# A nanobody against a Bacteroidota dihydroxy-acid dehydratase

The site on this dihydroxy-acid dehydratase from Bacteroidota posed a mixed chemical problem. Acidic side chains lay beside exposed leucines, an isoleucine and prolines, spread over strands, loops and a stretch of helix. A binder had to cover nonpolar surface without stripping water from carboxylates and leaving them unpartnered. All structures here were modelled, and every effect on binding is a prediction drawn from them rather than a measurement.

Target sequence: MADIKKGTVIRGLKNANLKPFSSEEVDQHGRLLDASVNSIEGSNNIAAIMVGMAPAMHAYGTRTSTAEKIIQKGGRVLKAPIPGNPNHCLISGLELKDANNLFS

Starting nanobody (VHH): QVQLQESGGGLVQAGGSLRVSCAASGRSIRYYAMAWFRQAPGKEREFLAAMSISGYTEYGDSVRGRFTISRDYAKNSVDLQLDGLRPEDTAVYYCAARERGPGLRNEGKYDYWGQGTQVTVSS

Modelled complex:
């Protein structure tokens, strides 16, 4: 599986508290483990990136960051397409606070 | 609906090595986090190793440094290399699969299980 190295990374907001990520998505070290995001390598086209993102996953809007910023903070974004969402990716390695700060 | 079948168990002398393999069918392992557990008679099931979808690995404390999990997308399989085996490693070894998420050590999060393969380590 290949990493996303550049471009916009989009996380859907599933609930009204408007936090992109929760403590339920971190491992025993407090870092995200395989949380779902959407991205296309090298792209900043939000509409294209969001193709296939389930409506329930962004019912309260979206938040964005970039692969560059995520990598700078020690995270990674891995391409992980699923049926119906070719732009699905997994974000891992960020501490929860950093993840929520980077996605605004 | 993934189906899992373990193989590669057997008898080995203490200090030896063995490789157990988990063949998956019905669906690609790319959609699952994969783990190995073991259970000896009269004991609770013990977490050994897991690999998340993104390739993050986690090991049980008793096997860290001795066991290595790996996966092969072409074969649709997940292996556990068992090195430095001891008699207390004697158990049935189980492969399991689950959807993405944290808590890789938590056996209750795994929905798909193989039938197990017996590993016996003689002194």
């Amino acid at each position: 599986m290949a990493d996303i190295k550049k471009g916009t990374v989009i996380r859907g907001l599933k609930n009204a508290n408007l936090k992109p990520f929760s403590s339920e998505e971190v491992d025993q070290h407090g870092r995200l483990l395989d949380a779902s995001v959407n991205s296309i390598e090298g792209s900043n086209n939000i509409a294209a990136i969001m193709v296939g993102m389930a409506p329930a996953m962004h019912a309260y809007g979206t938040r964005t960051s970039t692969a560059e910023k995520i990598i700078q903070k020690g995270g990674r974004v891995l391409k992980a397409p699923i049926p119906g969402n070719p732009n699905h990716c997994l974000i891992s390695g960020l501490e929860l606070k950093d993840a929520n700060n980077l996605f605004s | 609906q993934v189906q899992l079948q373990e193989s590669g168990g057997g008898l080995v002398q203490a200090g030896g090595s063995l490789r157990v393999s988990c063949a998956a069918s019905g669906r690609s392992i790319r959609y699952y986090a994969m783990a190995w557990f073991r259970q000896a008679p009269g004991k609770e099931r013990e977490f050994l190793a897991a690999m998340s979808i993104s390739g993050y690995t986690e090991y049980g404390d008793s096997v860290r440094g001795r066991f290595t999990i790996s996966r092969d997308y072409a074969k649709n399989s997940v292996d556990l290399q068992l090195d430095g085996l001891r008699p207390e490693d004697t158990a049935v070894y189980y492969c399991a699969a689950r959807e993405r998420g944290p808590g890789l050590r938590n056996e209750g999060k795994y929905d798909y299980w193989g039938q197990g393969t017996q590993v016996t380590v003689s002194s």

Residues are numbered sequentially along each chain, not by an antibody scheme. Every edit was to the binder, and each candidate was built from and compared with the template, meaning the best design up to that point.

## CDR2 and the target's L33–D34 strand

The S52T variant, modelled in complex with the target, seemed a much weaker binder. In the template, S52 of CDR2 lay against the target's L33 and hydrogen-bonded to its D34. With threonine, no reliable binding arrangement emerged. The hydroxyl was still available, so the added methyl group may have crowded the strand or turned the hydroxyl away from D34. The template was unchanged.

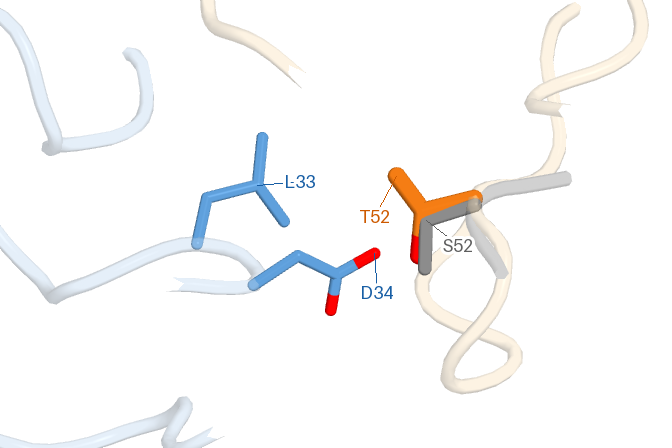
S52T beside target L33 and D34, with the old side chain in gray, the new one in orange and target residues in blue. Here and below, any dashes link polar atoms that lie close in one sampled model; some don't hold up in repeat predictions, and the text doesn't count them.

With Y56R and G101S together, the binder was predicted to hold the target more tightly. Y56 in CDR2 had rested on the target's L33. Arginine preserved that contact and added a salt bridge to D27, as suits a long side chain with a charged tip. In CDR3, G101 had only grazed L33, whereas serine sat against L33 and D34 and hydrogen-bonded to D34.

Meanwhile, the binder's R100 lost its hydrogen bonds to the target's S36 and D34 backbone, and its P102 left V26. The new interactions apparently outweighed these losses, though the gain could not be assigned to either edit. This candidate became the template.

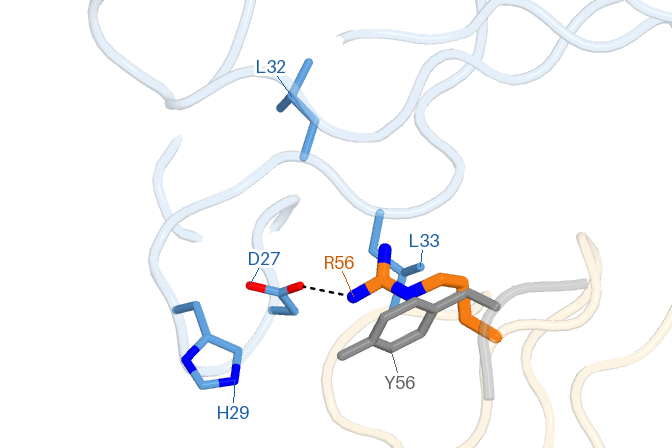
Y56R with target D27, H29, L32 and L33.

S54H, R56H and P102N made the binder far less sticky toward the target in the model. S54 in CDR2 had held the target's D34 through both side-chain and backbone hydrogen bonds, R56 had paired with D27, and P102 in CDR3 had touched E25. The variant could not be placed with confidence. Histidine is bulkier than serine, and shorter and less often charged than arginine, so either CDR2 edit could have contributed. None of these edits was kept.

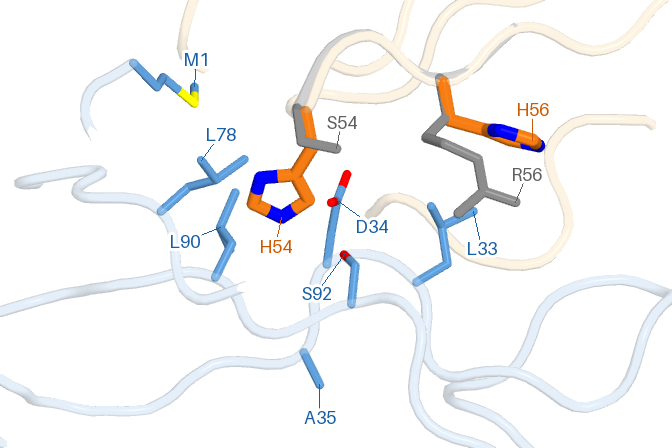
S54H and R56H laid onto the template's pose, with target M1, L33, D34, A35, L78, L90 and S92.

S52V with I53V probably impaired binding severely, according to the prediction. Valine at 52 removed the hydroxyl that had bonded to the target's D34 and, like threonine, introduced a branch near the backbone. Valine at 53 shortened a CDR2 side chain that had reached the target's L90. No dependable complex was obtained to separate these effects, and the template stood.

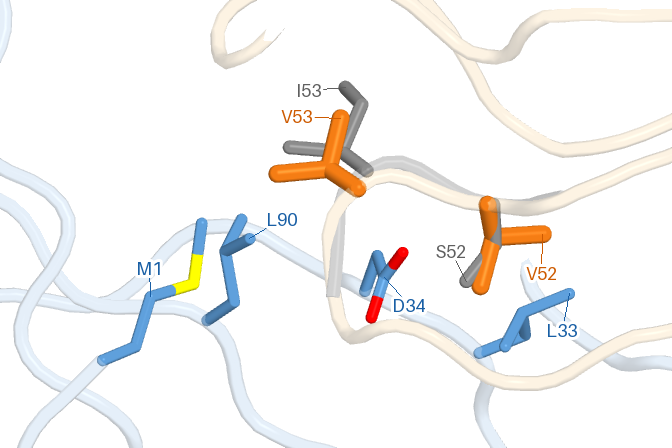
I53V and S52V superimposed on the template's pose, with target M1, L33, D34 and L90.

## CDR3 and the target's E24–D27 stretch

Modelled with the target, the R100K variant appeared to be a stronger binder. By this stage R100 in CDR3 only brushed the target's E24, and lysine kept the positive charge without making any lasting contact. The contacts did not explain the gain. R100K was carried into the template.

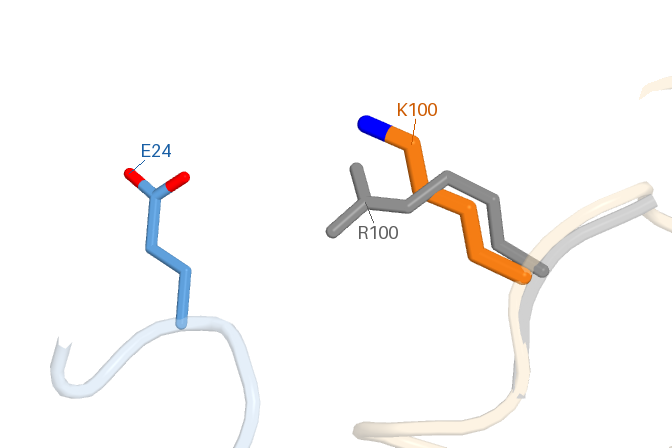
R100K near target E24.

For R98G, P102G and N106K, all in CDR3, the prediction was tighter binding. Neither 98 nor 106 held a steady target contact before or after. P102 had leaned on the target's E24 and E25, while G102 formed a backbone-to-backbone hydrogen bond with L33. The binder's S101 shifted as well, leaving L33 and D34 to lie against E25 and A35 and hydrogen-bond to E25.

Glycine has the backbone NH that proline lacks and can adopt many more conformations, which plausibly let the loop settle against the strand. Indirect effects from 98 and 106 remained possible. All three edits entered the template.

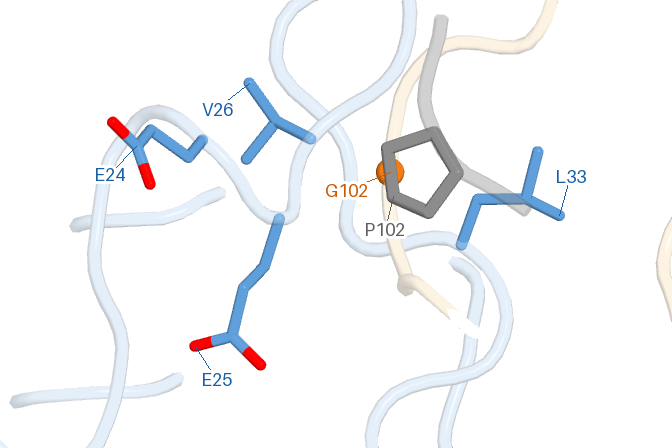
P102G with target E24, E25, V26 and L33.

R56Y, K100T and G102P left the binder much less sticky in the prediction. Tyrosine at 56 still covered the target's L33 but gave up the salt bridge to D27. Proline at 102 returned to E24 and E25, the backbone bond to L33 disappeared, and the binder's S101 moved back to L33 and D34. T100, like the lysine, made no persistent contact. With both CDR2 and CDR3 altered, no single cause could be identified. The candidate was dropped.

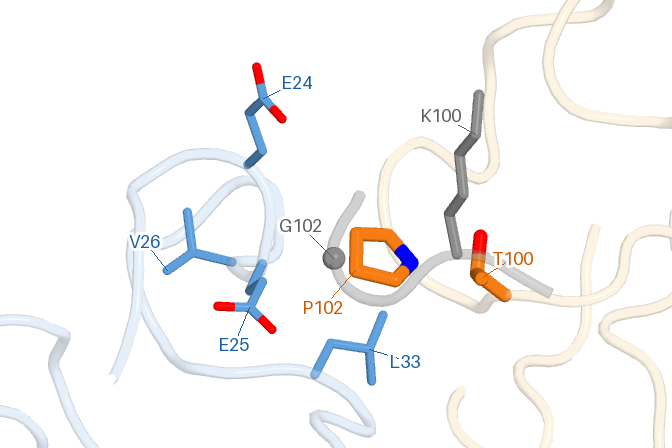
G102P and K100T with target E24, E25, V26 and L33.

G102P with G103P was expected to impair binding heavily. In the template, the backbones of these CDR3 glycines hydrogen-bonded to the target's backbone, G102 at L33 and G103 at V26. P102 instead pressed against E25, V26 and L33, while P103 had no stable contact. The binder's S101 again traded E25 and A35 for L33 and D34. Proline's packing seemed a poor exchange for backbone pairing, and the glycines stayed.

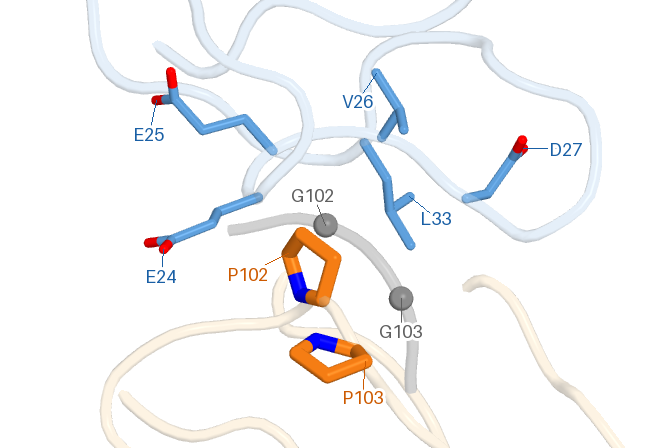
G102P and G103P with target E24, E25, V26, D27 and L33.

## The flanks, from the target's D27 to its P83

The variant carrying Y31I, E58K and G102L looked a far weaker binder when modelled. Y31 in CDR1 had covered the target's I82 and P83, and E58 in CDR2 had sat near the like charge of D27. Lysine might have relieved that repulsion, but the same candidate lost the aromatic ring at 31 and put a large side chain where G102 met the target's L33. No convincing pose resulted, so E58K could not be judged separately. The template was retained.

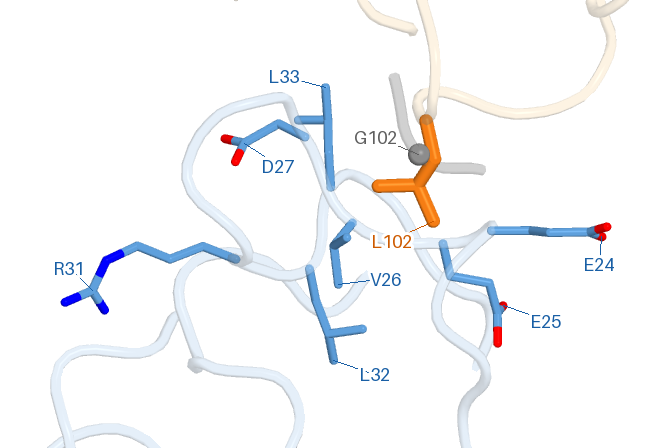
G102L laid onto the template's pose, with target E24, E25, V26, D27, R31, L32 and L33.

As for R56D alone, the binder was predicted to hold the target more loosely. Arginine had lain along the target's D27 and L33 and formed a salt bridge with D27. Aspartate scarcely reached L33 and brought a negative charge toward an acidic patch. This isolated edit supported arginine at 56, although length and charge had changed together. R56 was kept.

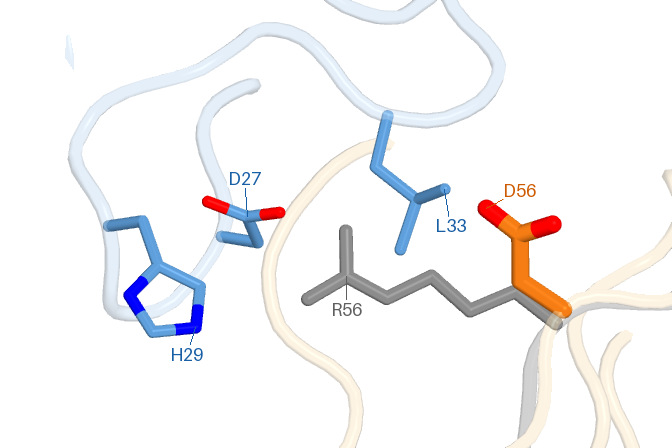
R56D with target D27, H29 and L33.

Y31G rendered the modelled binder less sticky toward the target. The tyrosine had rested on the target's I82 and P83, and glycine made no consistent contact. An aromatic face is well suited to covering proline and isoleucine, so the decline probably reflected lost nonpolar packing. Y31 remained in the template.

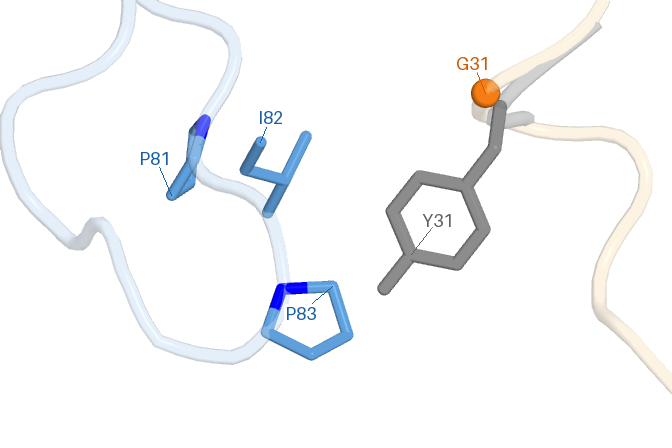
Y31G with target P81, I82 and P83.

## The central strand and its neighbors

S54T, S101Y and G102P probably weakened binding a great deal, going by the model. The edits added a methyl group to a serine that bonded to the target's D34, placed a large ring where S101 met E25 and A35, and stiffened the backbone that paired with L33. Crowding was a reasonable guess, but without a trustworthy pose it could not be located. The template did not change.

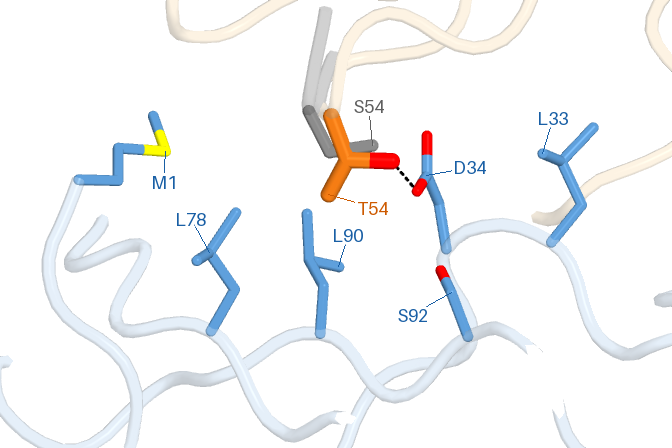
S54T superimposed on the template's pose, with target M1, L33, D34, L78, L90 and S92.

In the modelled complex, the Y31T, I53M and E58R variant seemed a much poorer binder. T31 touched the target's I82 but no longer P83. M53 preserved isoleucine's packing on L90 and its backbone bond to D34. R58 removed the like-charge pairing with D27 and hydrogen-bonded to Q28.

However, the binder's R105 lost its own bond to Q28, and R56 stopped packing against D27 while keeping the salt bridge. The new arginine may have displaced its neighbors rather than adding to them, and the smaller residue at 31 probably cost something too. These edits were discarded.

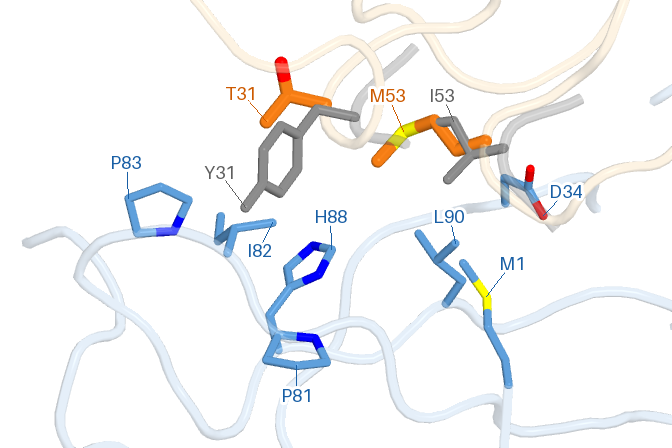
I53M and Y31T with target M1, D34, P81, I82, P83, H88 and L90.

With S52Y, binding was predicted to be far looser. Tyrosine carries a hydroxyl, but at the far end of a ring, poorly placed to reproduce serine's close approach to the target's L33 and D34. As with threonine and valine here, the model found no credible complex, which suggested little room at this position. S52 stayed.

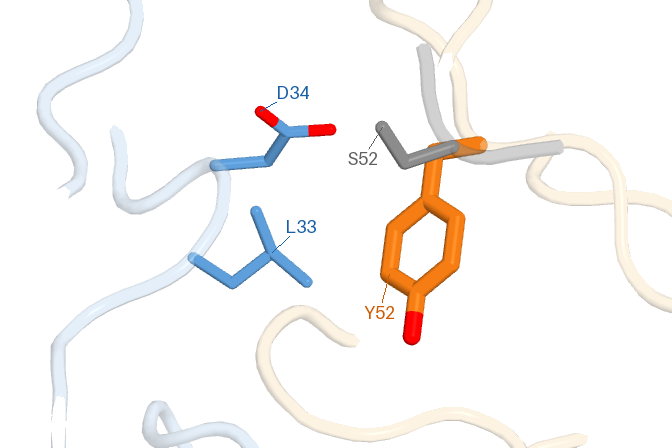
S52Y with target L33 and D34.

R56Y, K100G and S101F made the binder much less sticky by prediction. They removed the charge that paired with the target's D27, a lysine with no regular contact, and the hydroxyl that bonded to E25. The binding arrangement was left uncertain. Both candidates with an aromatic residue at 101 fared badly, but each carried other edits, so a size limit there was only an inference. The template was kept.

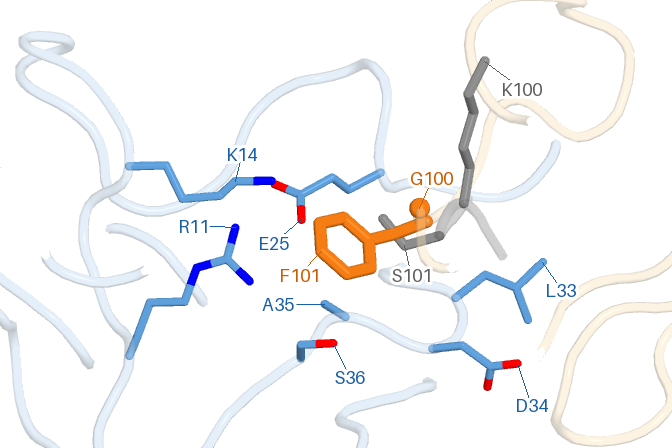
S101F and K100G with target R11, K14, E25, L33, D34, A35 and S36.

I53G, G102A and R105K were computed to impair binding sharply. Glycine at 53 removed the side chain that met the target's L90, alanine added a methyl group where the binder's backbone paired with L33, and lysine replaced the CDR3 arginine that bonded to Q28. No well-defined pose showed which mattered most, and the edits were not adopted.

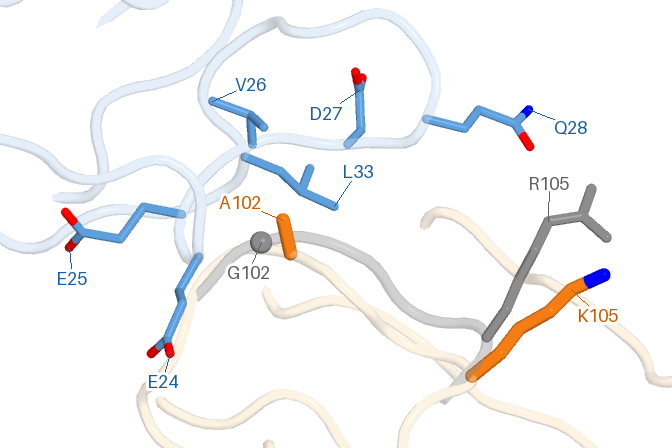
G102A and R105K with target E24, E25, V26, D27, Q28 and L33.

## The resulting interface

The best design carried Y56R, R98G, R100K, G101S, P102G and N106K. It was predicted to bind far better than the starting nanobody, with a confidently modelled interface.

Final sequence: QVQLQESGGGLVQAGGSLRVSCAASGRSIRYYAMAWFRQAPGKEREFLAAMSISGRTEYGDSVRGRFTISRDYAKNSVDLQLDGLRPEDTAVYYCAAGEKSGGLRKEGKYDYWGQGTQVTVSS

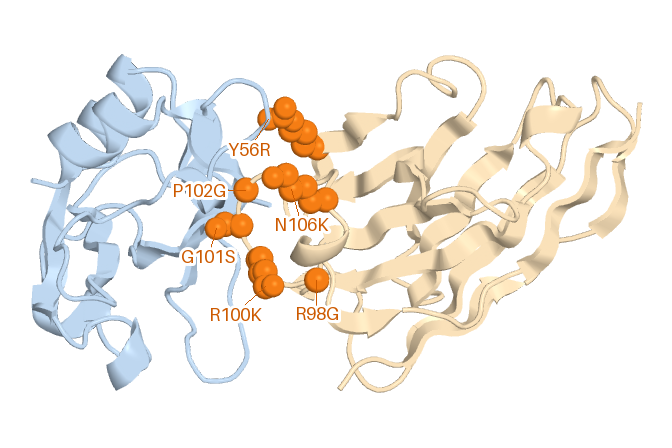
The whole final complex, with the target in pale blue, the binder in pale orange and side chains that differ from the start as orange spheres.

The predictions favored a binder centered on the target's L33 and D34. Small serines at binder positions 52 and 54 hydrogen-bonded to D34, I53 reached L90, and L104 helped cover L33. On the flanks, the models favored an aromatic residue at 31 for I82 and P83, and a long, positive side chain at 56 for D27, while R105 bonded to Q28.

In CDR3, the preferred design had a small hydroxyl-bearing residue at 101 for the target's E25 and glycines at 102 and 103 for backbone pairing with L33 and V26. Lysine was favored over arginine at 100 for reasons the contacts did not reveal.

Single edits argued against branching or bulk at 52, an acid at 56 and removal of the ring at 31. Combined edits argued more tentatively against larger residues at 54 and 101, and against replacing the glycines at 102 and 103. The binder's E58 remained close to the target's D27, but neither candidate that reversed its charge, each alongside other edits, improved predicted binding.